# Side-chain swaps in a minibinder against a PqiC family protein

The target is a PqiC family protein from *Vibrio taketomensis*.

Target sequence: MRYILMVCCLALVACSSQPTSNNQQYLLPDSEQAIVASSKAPLLVIDVELAQYLDVDGIVYRVSDSEVIEAKQNQWAMDLRRQLQNQIVAQLKAKQTQYWPVQLNNALKTQDSDSLVVNIERFNGSYTGDAQVSGEWMLISPEGKIHQVQTFNYAVPLDNEGYAALVKAMSEGLQMVTDEISASF

Starting binder: SIEQVLKFFLDSLGLDEGDLSEEVISEAARIVAEASGEPPDREFSESEREALRDELRELLRSQ

Structure prediction before any mutation:
Amino acid sequence: MRYILMVCCLALVACSSQPTSNNQQYLLPDSEQAIVASSKAPLLVIDVELAQYLDVDGIVYRVSDSEVIEAKQNQWAMDLRRQLQNQIVAQLKAKQTQYWPVQLNNALKTQDSDSLVVNIERFNGSYTGDAQVSGEWMLISPEGKIHQVQTFNYAVPLDNEGYAALVKAMSEGLQMVTDEISASF
Amino acid sequence: SIEQVLKFFLDSLGLDEGDLSEEVISEAARIVAEASGEPPDREFSESEREALRDELRELLRSQ
């Protein structure tokens, strides 16, 4: 009888001690720049590829030349690949007039359109004190001919501590990538 | 900075508060050594381990 009451009390305490979630979610900030692209310009199909270690829910941080860790309490609110694709489309619409950028989708007829493939190799915080944004982009004709290939490797200092500052710095690195792409058209 | 490296390390473990085990301290020491360009198997003295423990506790309180 006494032990049954003790077990019941312990069970009640356990039920009342739910862990609180200390989890923050992040989006890349939208560009506030006005669209300058023309919807009458040729389409450019945007296709973003992520290195496998970046295709995760948490913000990634590099702790050495060969080791990364994933945040458990600071995560992307939306799939990082999709966020990057949306942001590149929007930023190129604001930065150049040679193309009308569109996101890749299964219903899109792309045989008559150039493609921009952006391979993201780094999109992370780093022990070096910066956000790293690196990879390569390729401009490809509808026939599969590669017109341009360029590597990019940007390191953006954080203006403050914490994850919000890291996300802002990674976003600034992405703007440098789209600045370079748009300048190459 | 080393402080930022340690903040990310704690986040990767999902720690909010509580006692820091000797395993956690040893892993933090390895990460700090590697981020500082030192050998990752460098032995931290007991005073260095205690200082690291104190810094990790402070970082957990400031979250």

All structures and binding outcomes described here are computed predictions, not measurements.

## 1. E3R

With E3R, in the binder's first helix, predicted binding is essentially unchanged. E3 sits near the like-charged target residue E161, whereas arginine forms a salt bridge with it. Despite the better charge pairing, the starting binder remains the best design so far.

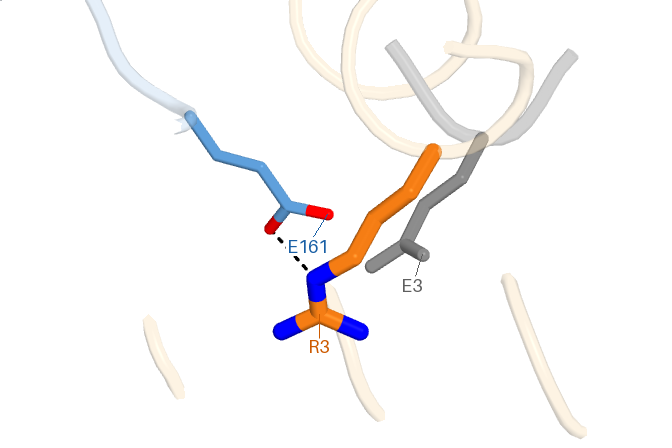
Close-up of E3R beside target E161, with the old side chain gray, the new one orange and target residues blue. In every panel, a dashed line is a polar contact in that particular model; a bond that most other predictions lack is treated as absent in the text.

## 2. E50Q

E50Q, in the third helix, has a neutral predicted effect and is not kept. Neither glutamate nor its uncharged counterpart makes lasting contact with the target.

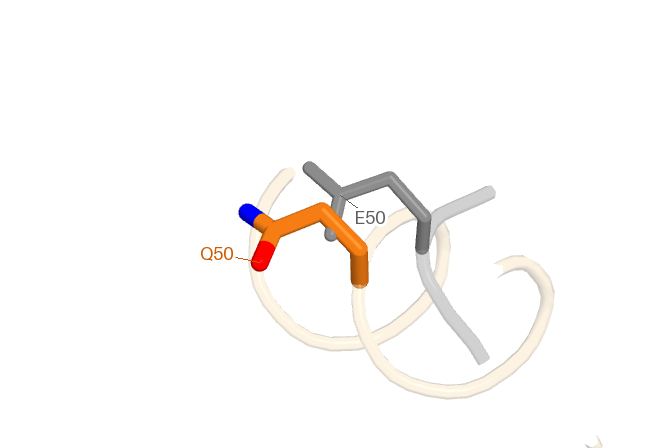
Close-up of E50Q, with no target residue near enough to draw.

## 3. F8L

The first-helix swap F8L gives a poorer predicted binder and is dropped. F8 rests against target Y61, Y163 and L166. The leucine variant cannot be placed reliably on the target, so its contacts offer no explanation.

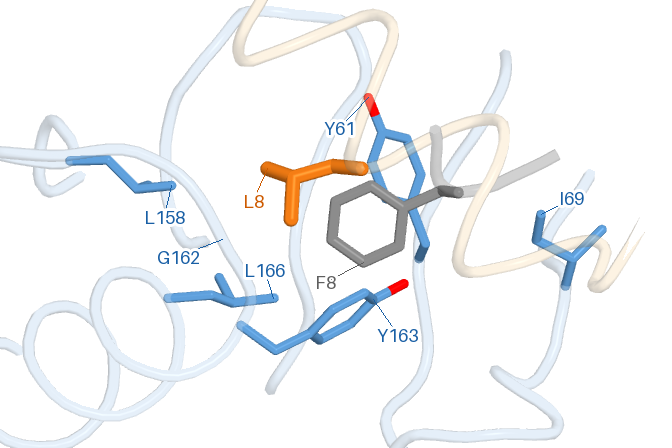
Close-up of F8L with target Y61, Y163, L166 and nearby residues.

## 4. S12Q

S12Q, further along the same helix, comes out behind in the prediction and is set aside. The small serine lies against target I69. Glutamine may be too long for this spot, though the variant's placement is too uncertain to confirm that.

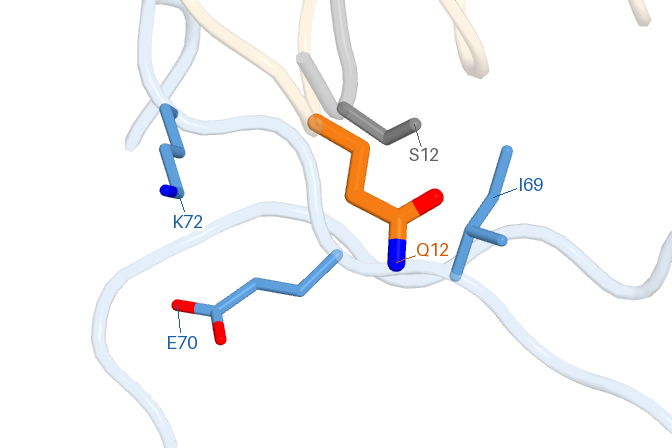
Close-up of S12Q with target I69, E70 and K72.

## 5. E3V

E3V leaves predicted affinity about where it was. Valine removes the negative charge near target E161 but makes no steady contact of its own, which suggests that the repulsion costs little. The starting binder stays.

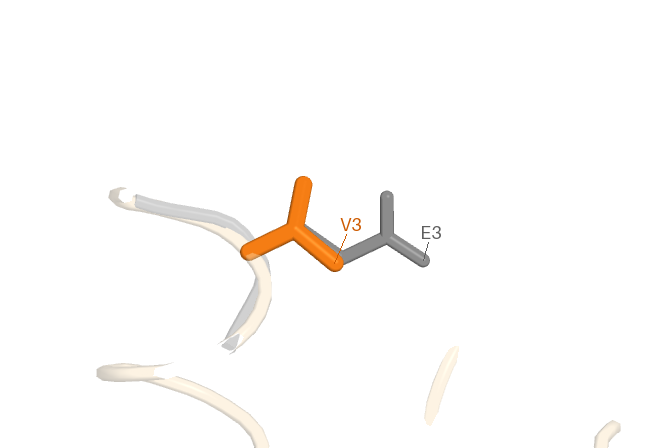
Close-up of E3V, with the old binder laid onto the new pose and no target residue near enough to draw.

## 6. Q4M

Predicted affinity rises with Q4M, in the first helix. Glutamine only grazes target L158, E161 and G162, while methionine settles against Y61, E161 and G162. Its flexible, nonpolar chain probably suits the aromatic face of Y61. The binder also shifts, bringing its E3 against target E161 and its F8 against target I59 and I69. This variant becomes the best design so far.

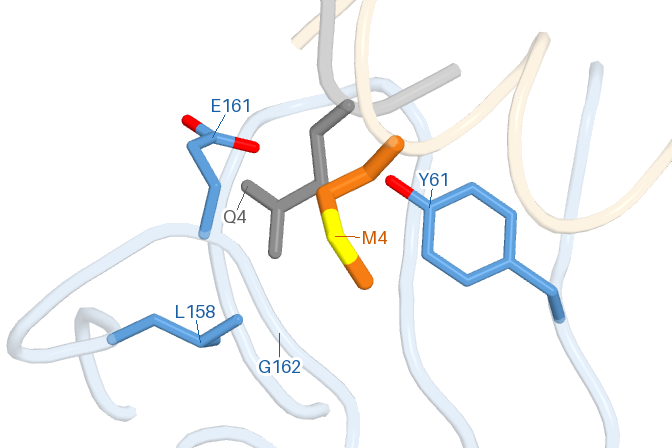
Close-up of Q4M with target Y61, L158, E161 and G162.

## 7. E34I

E34I, in the second helix, makes a better predicted binder and is carried forward. Glutamate touches target S64 but lies near the negative E67. Isoleucine keeps the S64 contact, removes that repulsion and reaches target Y127. These gains seem to outweigh the packing lost by binder E3 and M4 against target E161, and by binder I31 against target V63.

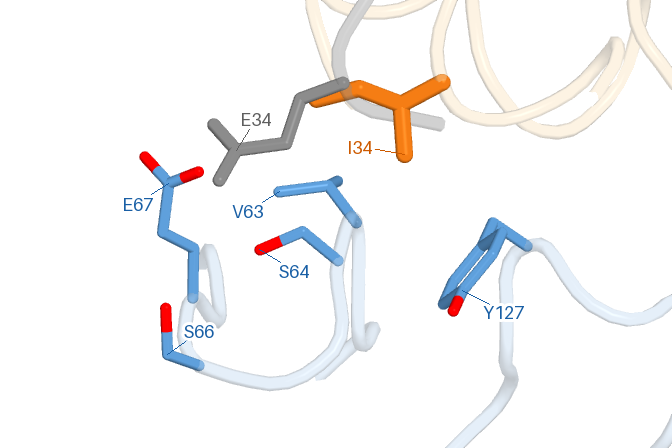
Close-up of E34I with target S64, E67, Y127 and nearby residues.

## 8. F8A

F8A comes out ahead in the prediction and joins Q4M and E34I. Phenylalanine at this stage touches target I59, Y61, A71, Y163 and L166, of which alanine retains only Y61. Binder S12 gains a backbone hydrogen bond to target K72 and binder E3 again meets target E161, while binder D11 loses its hydrogen bond to target Y163.

A small, helix-favoring residue may let the helix sit more comfortably. Yet F8L also reduces bulk and fares worse, albeit in the starting binder, so size alone does not explain the result.

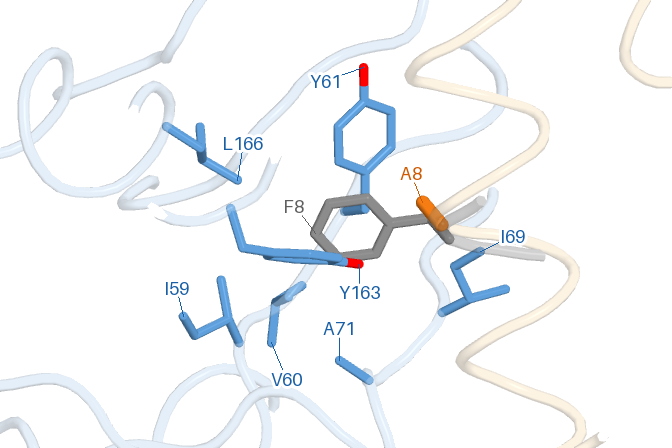
Close-up of F8A with target I59, Y61, A71, Y163, L166 and nearby residues.

## 9. R30P

The predicted effect of R30P, in the second helix, is negative. Arginine forms a salt bridge with target E67, whereas proline makes no stable target contact. Binder E27 also ceases to lie near E67. Losing the bridge is a plausible cause, and proline can additionally distort a helix. R30 stays.

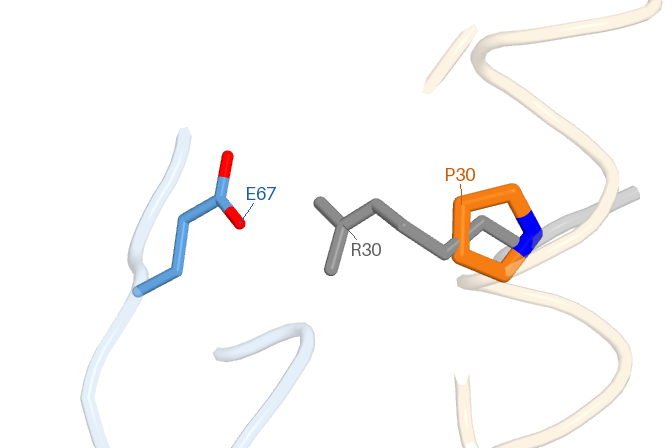
Close-up of R30P with target E67.

## 10. R30A

Predicted affinity falls sharply with R30A, and the variant is discarded. No dependable binding arrangement emerges. Alanine suits helices but cannot pair with target E67, so the missing salt bridge is the likely cost shared by both swaps here. The contacts do not show why alanine fares worse than proline.

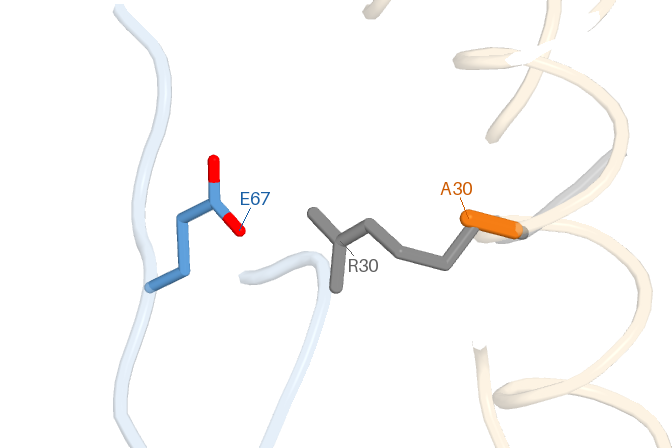
Close-up of R30A with target E67.

## 11. L15S

L15S, in the loop after the first helix, comes out level in the prediction and is not adopted. Both side chains merely brush target Q73. The backbone hydrogen bond from binder S12 to target K72 disappears without evident cost.

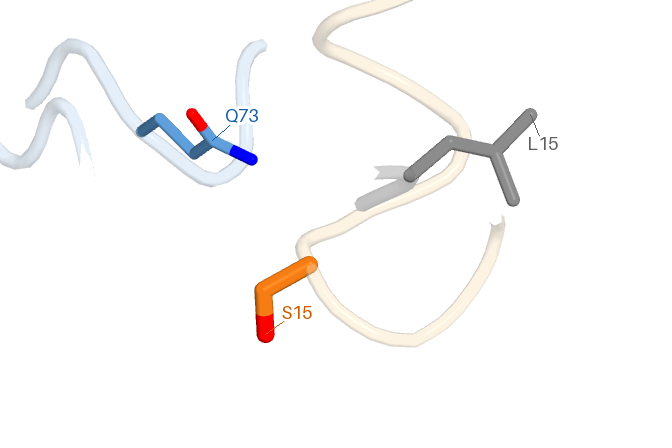
Close-up of L15S with target Q73.

## 12. E3H

Predicted binding is about the same with E3H, so E3 remains. Histidine lies against target E161, as glutamate does, and replaces the repulsion with a hydrogen bond. Given the arginine and valine results, this position appears largely indifferent to side-chain chemistry.

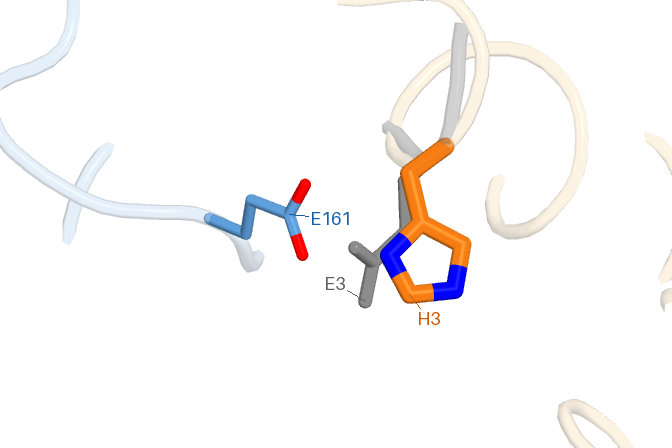
Close-up of E3H with target E161.

## 13. M4R

M4R gives a much poorer predicted binder and is rejected. Methionine by now nestles among target Y61, L158, E161, G162 and Y163, with a backbone hydrogen bond to E161. The arginine variant has no trustworthy pose. Burying a charge among these largely nonpolar groups is probably costly, even with E161 nearby, which fits methionine's advantage over polar glutamine.

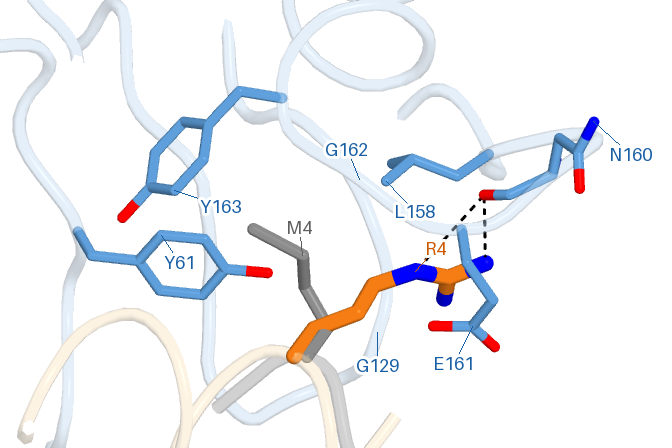
Close-up of M4R with target Y61, L158, E161, G162, Y163 and nearby residues.

## 14. G14L

The loop swap G14L has little predicted effect and is not retained. Glycine skims target K72 and Q73, while leucine leans on both. Binder S12 loses its backbone hydrogen bond to target K72, and the added packing brings no net benefit.

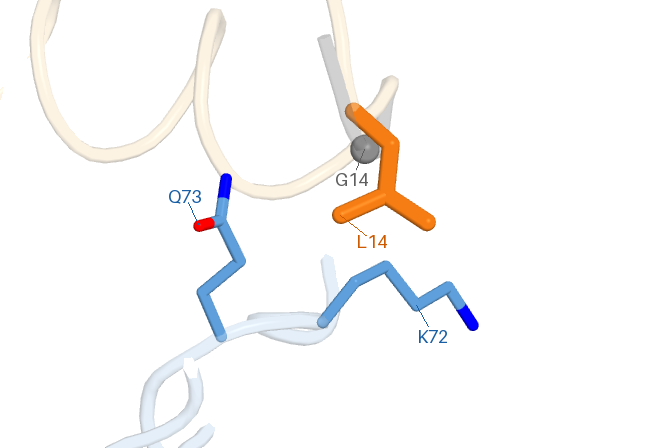
Close-up of G14L with target K72 and Q73.

## 15. V5L

Predicted binding is improved by V5L, in the first helix. Valine contacts target Y61 and Y127. Leucine keeps both and extends to V63, and binder I31 regains its own contact with target V63. The longer side chain appears to fill this hydrophobic patch more fully. The variant is now the best design so far.

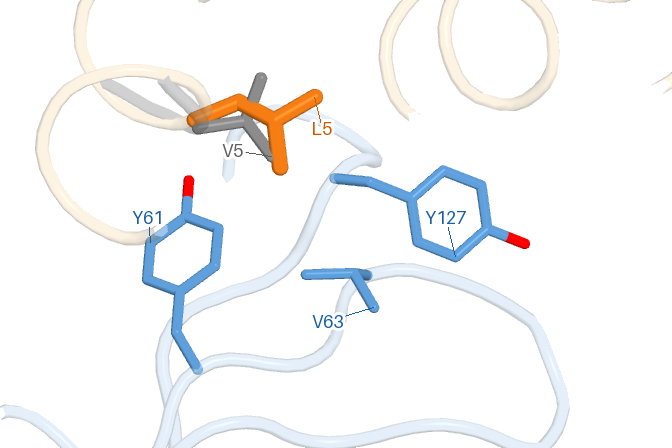
Close-up of V5L with target Y61, V63 and Y127.

## 16. L5I

With L5I, predicted binding is reduced, so leucine stays. Isoleucine touches the same target residues, Y61, V63 and Y127, but the second helix loses contacts: binder I31 with target V63, and binder A35 with target Y127. Like valine, isoleucine branches next to the backbone, a shape that may fit less well where both helices meet the target.

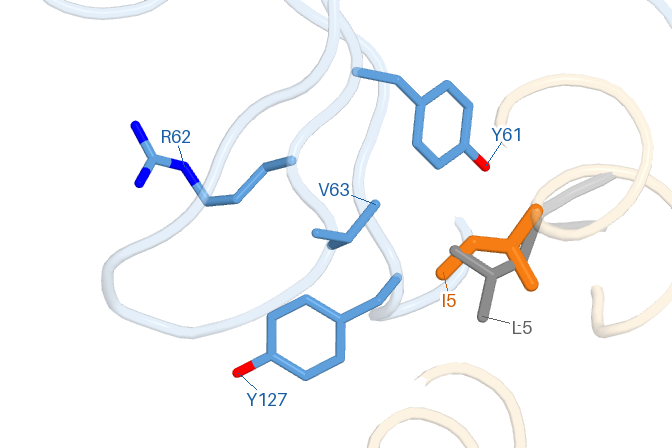
Close-up of L5I with target Y61, R62, V63 and Y127.

## 17. S62A

S62A, near the end of the third helix, leaves predicted binding effectively unchanged and is not kept. Neither residue engages the target consistently.

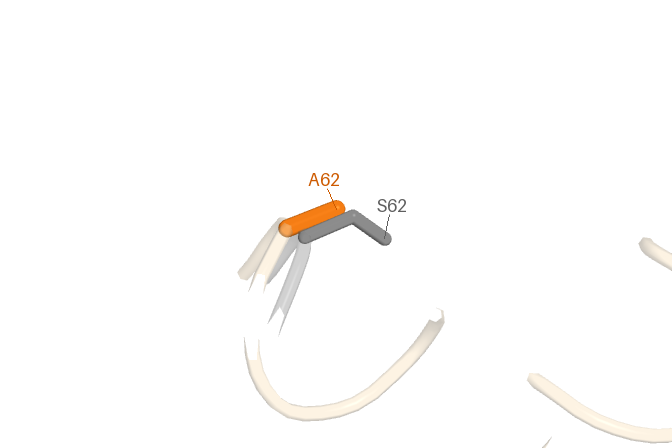
Close-up of S62A, with no target residue near enough to draw.

## 18. G14L

G14L, this time in the binder carrying L5, again comes out even in the prediction. Glycine hardly reaches target K72, whereas leucine rests on K72 and Q73. Binder K7 also gains a hydrogen bond to the backbone of target E161. These additions make no clear difference, and glycine stays.

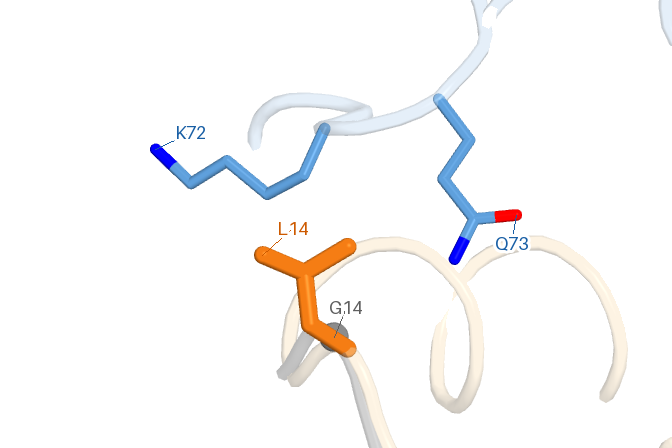
Close-up of G14L with target K72 and Q73.

## What the predictions favor

The best design overall combines Q4M, V5L, F8A and E34I. It is a far better predicted binder than the starting sequence, and its interface is modelled with confidence.

Final binder: SIEMLLKAFLDSLGLDEGDLSEEVISEAARIVAIASGEPPDREFSESEREALRDELRELLRSQ

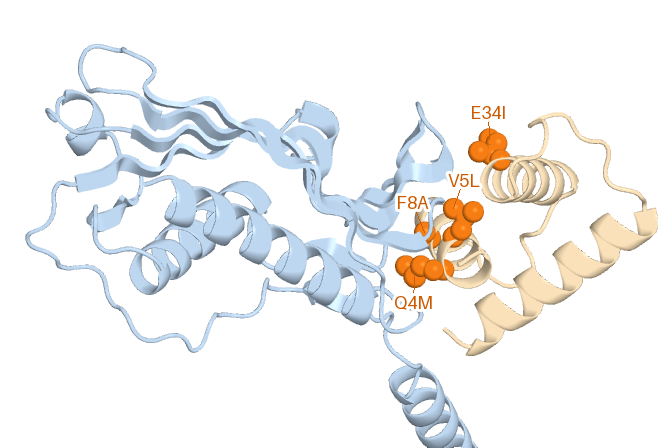
The final complex, with the target pale blue, the binder pale orange and the changed side chains as orange spheres.

The predictions favor nonpolar side chains of the right shape around target Y61, V63 and Y127. Binder position 4 prefers methionine to glutamine or arginine, and position 5 prefers leucine to valine or isoleucine. Position 34 does better with isoleucine than glutamate, with binder I31 and A35 completing the patch. Alanine is favored at position 8 once M4 and I34 are present.

Polar contacts accompany this core. Binder R30 pairs with target E67, and both replacements lower predicted affinity. Binder D11 hydrogen-bonds to target N74 and the backbone of K72 and Q73, although no variant tests its importance. Position 12, against target I69, favors the small serine over glutamine.

The swaps tried at binder positions 3, 14, 15, 50 and 62 offer little. The main things the predictions advise against are a positive charge at position 4, branching next to the backbone at position 5, and giving up the arginine at position 30.